User: The target is the Mediator complex subunit 15 KIX domain-containing protein from Filarioidea.

Target sequence, possibly a single domain: MFPWRQELSRERRLFILQRIRLILISGRCSWAQAIPSIDLHASLVAAERRAYDHARTFDSYVCLIFTFASHEARRRLQLQQRQQQMQEREVRGELSSDVSENAQL

Starting nanobody, numbered sequentially: QVQLVESGGGLVQAGDSLRLSCAASGRISDLWKMGWFRQAPGKERERVASILLIVDSTDYADSVKGRFTISRDNAKRTLYLQMNTLKPEDTAVYYCAARDINLPRYWGQGTQVTVSS

Model: All structures and binding outcomes here are computed from models of the interface, not measured.

User: The first trial is D59R. The binder's Asp59, in CDR2, has no lasting contact with the target. What happens?

Model: Predicted affinity decreases, and the model cannot place the variant reliably. The contacts don't explain why this charge reversal matters. The starting design remains the incumbent, the best so far.

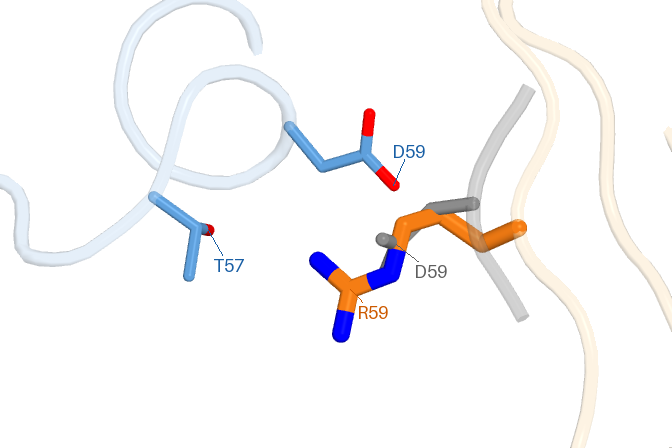
D59R near the target's Thr57 and Asp59, with the old side chain gray, the new one orange and target residues blue. Throughout, dashed lines are the polar contacts of just the one model drawn; the text counts only contacts that most of the models share.

User: What about I54V? Ile54 in CDR2 lies against the target's Ile20 and Ile23, and its backbone hydrogen-bonds to Arg19.

Model: It is computed to be unfavorable, with no dependable binding geometry. Valine is one carbon shorter and may fill this hydrophobic patch less well in the present design.

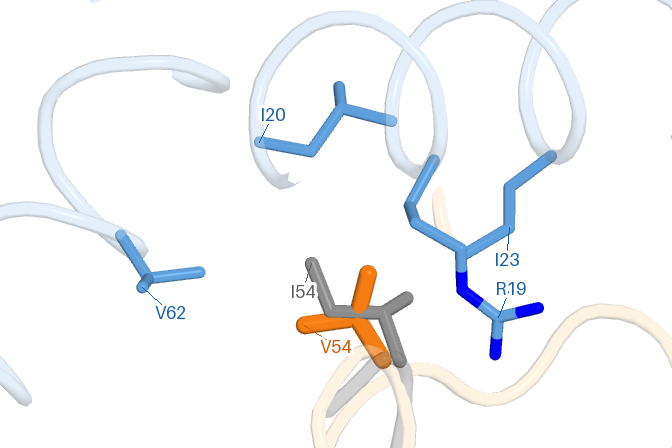
I54V with the target's Arg19, Ile20, Ile23 and Val62.

User: And D30G? Asp30 in CDR1 only grazes the target's Ile23, Gly27 and Arg28.

Model: This variant is less likely to bind, by the model, and its placement is uncertain. Glycine might loosen the loop in this setting, but such faint contacts offer little explanation.

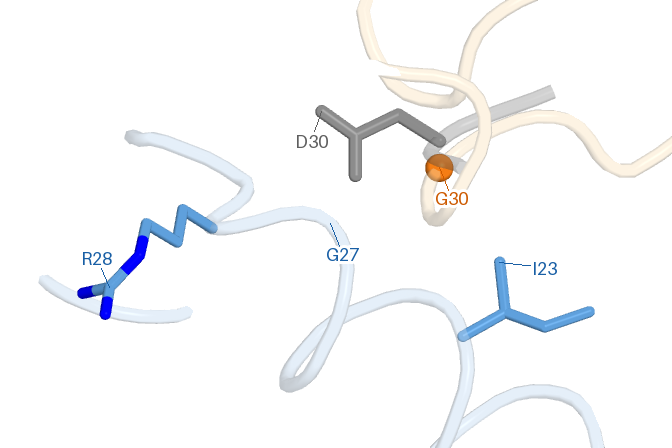
D30G beside the target's Ile23, Gly27 and Arg28.

User: Suppose that same Asp30 takes D30Y, along with S57T in CDR2, where Ser57 rests on the target's Phe58?

Model: The pair is predicted to be harmful, and no clear arrangement emerges. Both substitutions add bulk, and either could be responsible.

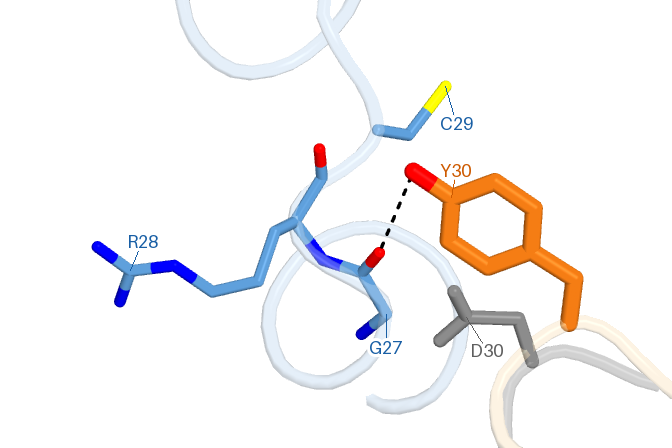
D30Y near the target's Gly27, Arg28 and Cys29.

User: Next are R27A and K33P in CDR1. Arg27 touches the target's Arg28, while Lys33 forms a salt bridge with the target's Asp59 and contacts Cys63.

Model: Together they are predicted to destabilize the complex, leaving its geometry unresolved. Proline cannot form the salt bridge and restricts the backbone, a plausible cause, though R27A may contribute.

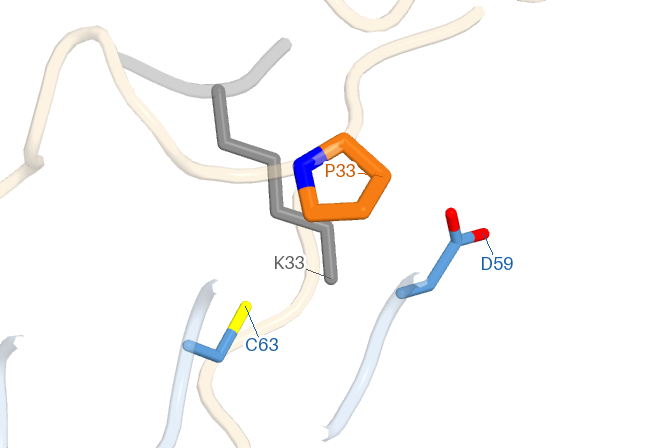
K33P with the target's Asp59 and Cys63.

User: How does I54Q fare? Ile54 still sits against the target's Ile20 and Ile23 and bonds to Arg19 through its backbone.

Model: Predicted affinity falls, without a trustworthy model of the complex. A polar amide is probably a poor partner for two isoleucines. The starting design is still the incumbent.

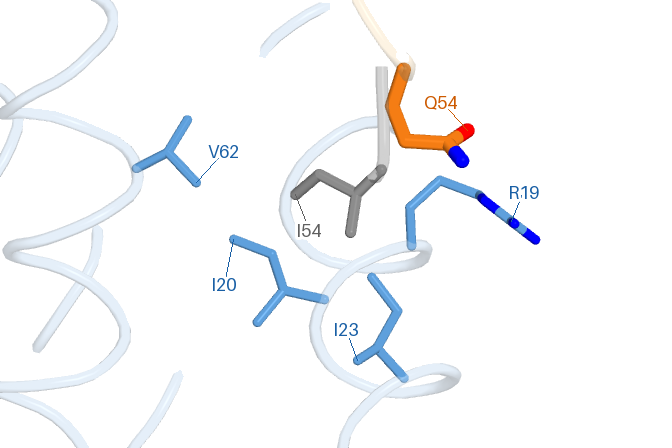
I54Q among the target's Arg19, Ile20, Ile23 and Val62.

User: What does I101S do? Ile101 in CDR3 contacts the target's Ile23, Leu24, Gly27 and Cys29.

Model: Predicted affinity increases, and this becomes the incumbent. Of those partners, Ser101 keeps only Cys29, but the binder's Asp30 now meets the target's Gly27 and its Leu103 reaches Phe66. The smaller side chain may let the neighboring loops settle closer, so a residue with many contacts is not necessarily the best fit.

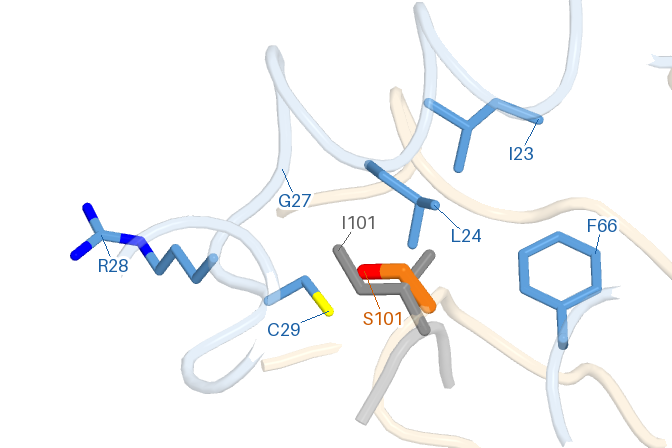
I101S with the target's Ile23, Leu24, Gly27, Arg28, Cys29 and Phe66.

User: Now R99E with S101T, both in CDR3. Arg99 brushes the target's Cys63, and Ser101 touches Cys29.

Model: The combination is computed to be strongly unfavorable, and the binder finds no convincing position. Glutamate reverses a charge, while threonine adds a branch where space may be tight. Their effects cannot be separated.

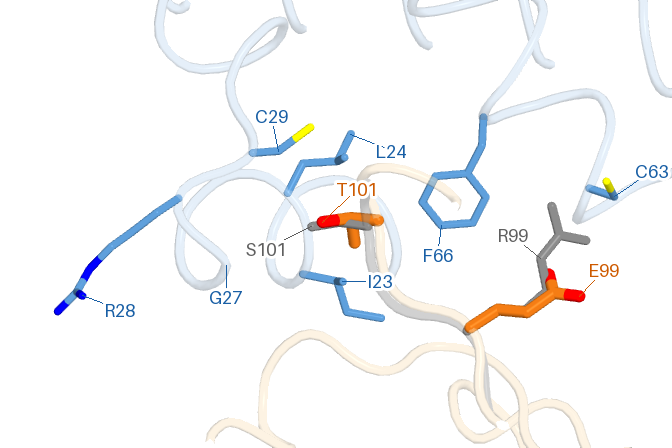
R99E and S101T with the target's Ile23, Leu24, Gly27, Arg28, Cys29, Cys63 and Phe66.

User: What about W32I? Trp32 in CDR1 covers the target's Val62, Cys63 and Phe66.

Model: The model makes this variant less likely to bind and cannot settle on its orientation. Isoleucine is hydrophobic too, but it probably cannot replace a broad aromatic face against this helix.

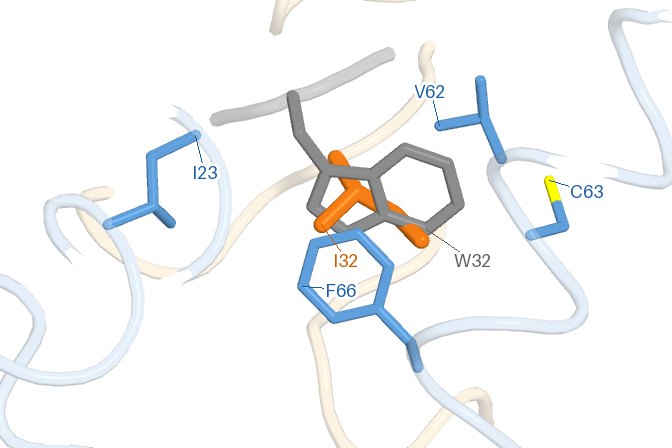
W32I against the target's Ile23, Val62, Cys63 and Phe66.

User: And S57N with L103Y? Ser57 contacts the target's Phe58, and Leu103 in CDR3 contacts Phe66.

Model: Predicted affinity drops, and the bound arrangement is uncertain. Each substitution puts a larger, more polar side chain beside a phenylalanine, but this trial cannot show which matters. The I101S design remains the incumbent.

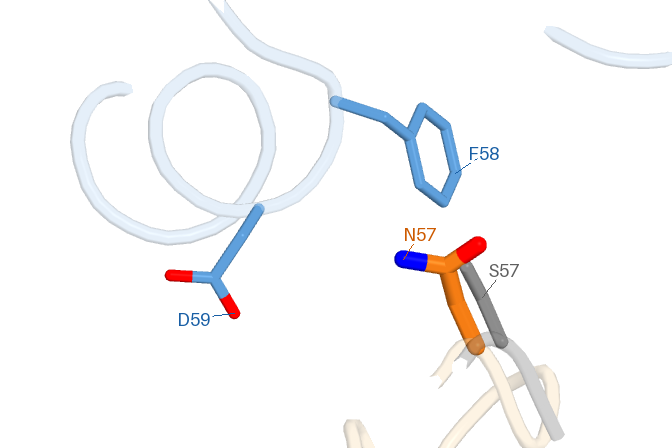
S57N beside the target's Phe58 and Asp59.

User: Then come L52V and S57Y in CDR2. Leu52 leans on the target's Phe58 and Val62, and Ser57 on Phe58.

Model: These are predicted to be harmless, with no clear gain, so the incumbent stays. Val52 and Tyr57 keep the same partners. The binder's Lys33 adds packing against the target's Asp59, and Ser101 reaches Phe66. This surface seems to accept different shapes, at least in this pairing.

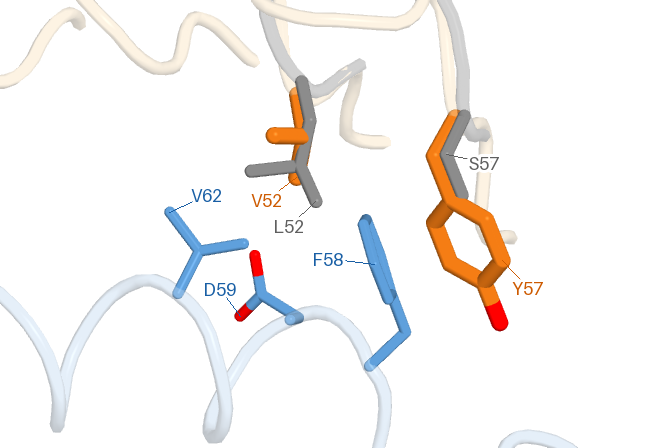
L52V and S57Y with the target's Phe58, Asp59 and Val62.

User: What happens with D30G plus W32Y? Asp30 now touches the target's Gly27, and Trp32 lies across Val62, Cys63 and Phe66.

Model: They are predicted to stabilize the complex, and both enter the incumbent. Tyr32 retains Cys63 and Phe66 and trades Val62 for Ile23, while Gly30 only skims Ile23 and Gly27. The binder's Ser29 gains a hydrogen bond to the backbone of the target's Ser26, Ser101 meets Phe66, and Arg27 loses its packing against the target's Arg28.

A smaller aromatic ring and a flexible glycine may let CDR1 reseat. D30G alone was computed to be unfavorable in the starting design, so context seems to matter, and neither substitution can take sole credit.

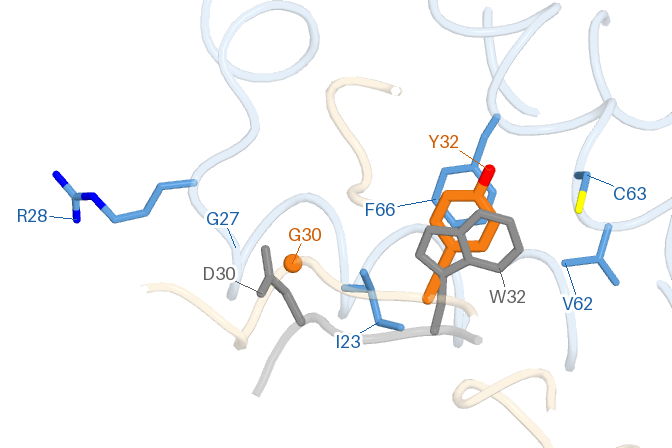
D30G and W32Y with the target's Ile23, Gly27, Arg28, Val62, Cys63 and Phe66.

User: How about S57L with S101D? Ser57 adjoins the target's Phe58. Ser101 contacts Cys29 and Phe66, and its backbone hydrogen-bonds to Trp31.

Model: Predicted affinity decreases sharply, and no reliable complex results. Aspartate would bring a charge into largely nonpolar surroundings, which is usually costly, although S57L could share the blame.

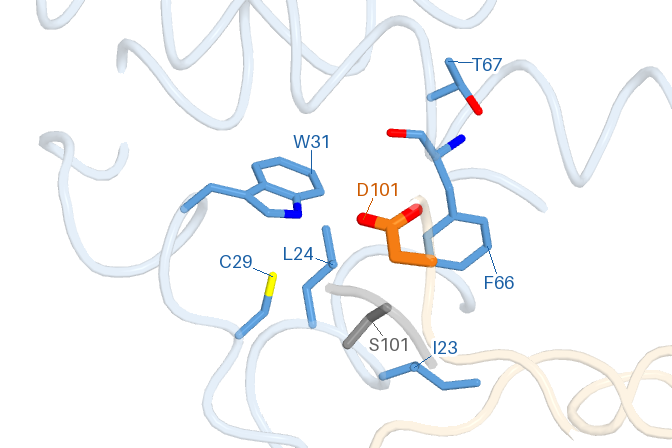
S101D, laid onto the earlier design's pose, with the target's Ile23, Leu24, Cys29, Trp31, Phe66 and Thr67.

User: And Y32H with S101A? Tyr32 touches the target's Ile23, Cys63 and Phe66, and Ser101 has the same partners as before.

Model: This pair is predicted to be harmful. His32 and Ala101 each keep only Phe66, so their links to Ile23, Cys63, Cys29 and Trp31 disappear. A smaller, more polar ring and the loss of serine's hydroxyl may both loosen the fit.

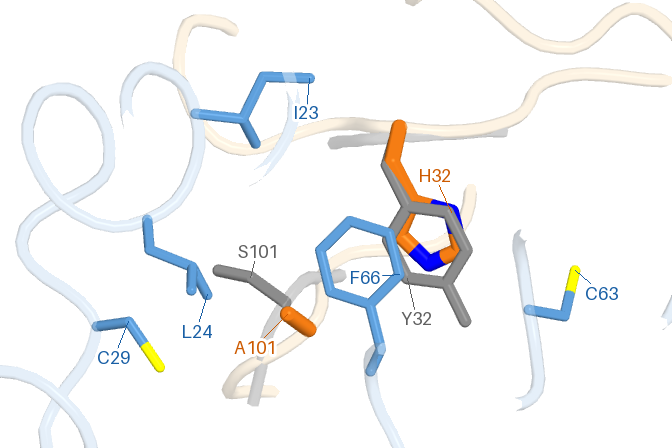
Y32H and S101A with the target's Ile23, Leu24, Cys29, Cys63 and Phe66.

User: What does L103Y do by itself? Leu103 rests against the target's Phe66.

Model: Predicted affinity is essentially unchanged, and the incumbent stays. Tyr103 makes no persistent contact, and the binder's Tyr32 loses the target's Ile23. Leucine's contact therefore looks dispensable here. That casts suspicion on S57N in the earlier pair, though the background differed.

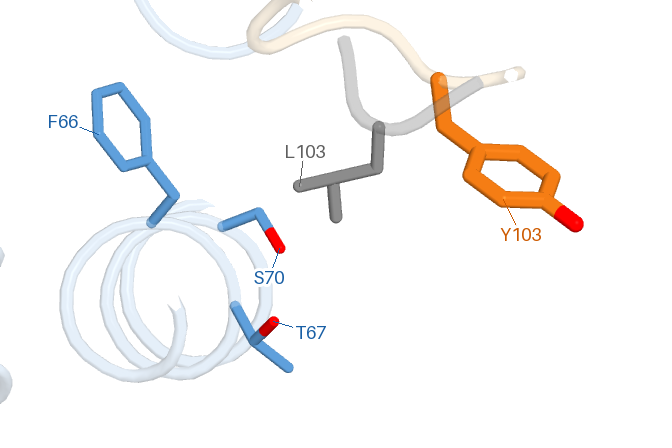
L103Y near the target's Phe66, Thr67 and Ser70.

User: Next, S29L and V55I. Ser29 hydrogen-bonds to the backbone of the target's Ser26, and Val55 in CDR2 contacts Phe15 and Phe58.

Model: The variant is about as likely to bind, by the model, and is not kept. Leu29 gives up the hydrogen bond and lightly touches Ile23, Ser26 and Gly27, while Ile55 keeps both phenylalanines. Either both changes matter little or their effects cancel.

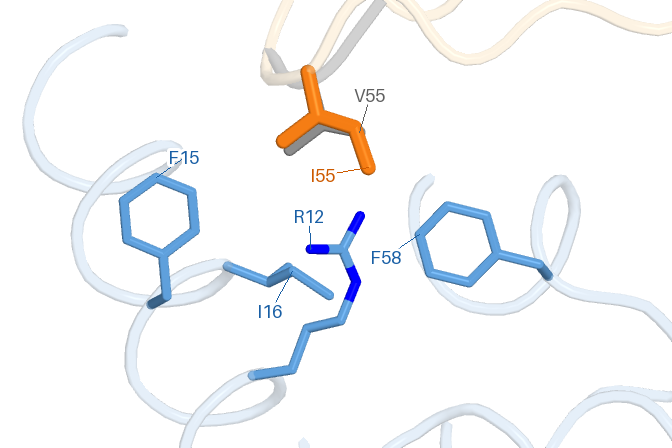
V55I with the target's Arg12, Phe15, Ile16 and Phe58.

User: What about I28T with I54V? Ile28 in CDR1 has no regular target contact. Ile54 touches the target's Ile20, Ile23 and Val62, with its backbone bonded to Arg19.

Model: The pair is computed to be favorable and becomes the incumbent. Thr28 also stays clear of the target, but neighboring Ser29 now nestles against the target's Ser26. Val54 keeps Arg19, Ile20 and Val62, and exchanges Ile23 for Phe66.

I54V alone lowered predicted affinity in the starting design. Valine may suit the interface as altered since then, or Thr28 may help by shaping CDR1. This trial cannot distinguish the two.

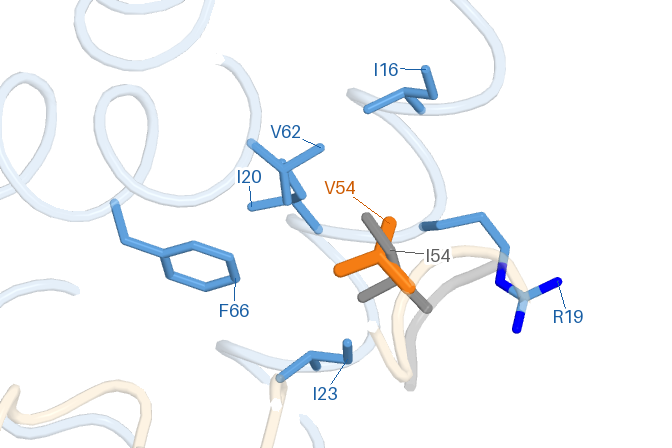
I54V with the target's Ile16, Arg19, Ile20, Ile23, Val62 and Phe66.

User: Which design is best overall?

Model: The one carrying I28T, D30G, W32Y, I54V and I101S. It is far more likely to bind than the start, by the model, and its interface is predicted with confidence.

Final sequence: QVQLVESGGGLVQAGDSLRLSCAASGRTSGLYKMGWFRQAPGKERERVASILLVVDSTDYADSVKGRFTISRDNAKRTLYLQMNTLKPEDTAVYYCAARDSNLPRYWGQGTQVTVSS

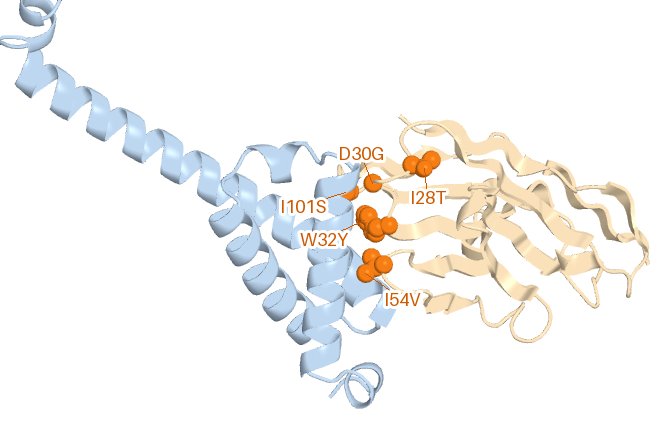
The whole final complex, with the target pale blue, the binder pale orange and side chains that differ from the start as orange spheres.

User: So what does this target want from a binder?

Model: The predictions favor close, modestly sized packing against the target's helices. Its Cys63 and Phe66 take an aromatic ring at binder position 32, with tyrosine in the best design. Its Phe15, Ile20, Phe58 and Val62 take aliphatic side chains at 52, 54 and 55, and the backbone at 54 bonds to Arg19. Small, uncharged serine at 101 suits the target's Cys29 and Phe66.

Polar contacts complete the modelled interface: the binder's Lys33 pairs with the target's Asp59, Ser29 bonds to Ser26, and Asn102 bonds to Ser30. The Ser29 bond may be dispensable, and position 102 is untested. Positions 55 and 103 appear to allow some variation, while Gly30 and Val54 are favored only in combination with other changes.

The predictions argue against isoleucine at 32 or 101, glutamine at 54 and arginine at 59. On the weaker evidence of paired substitutions, they also discourage histidine at 32, proline at 33 and negative charge at 99 or 101.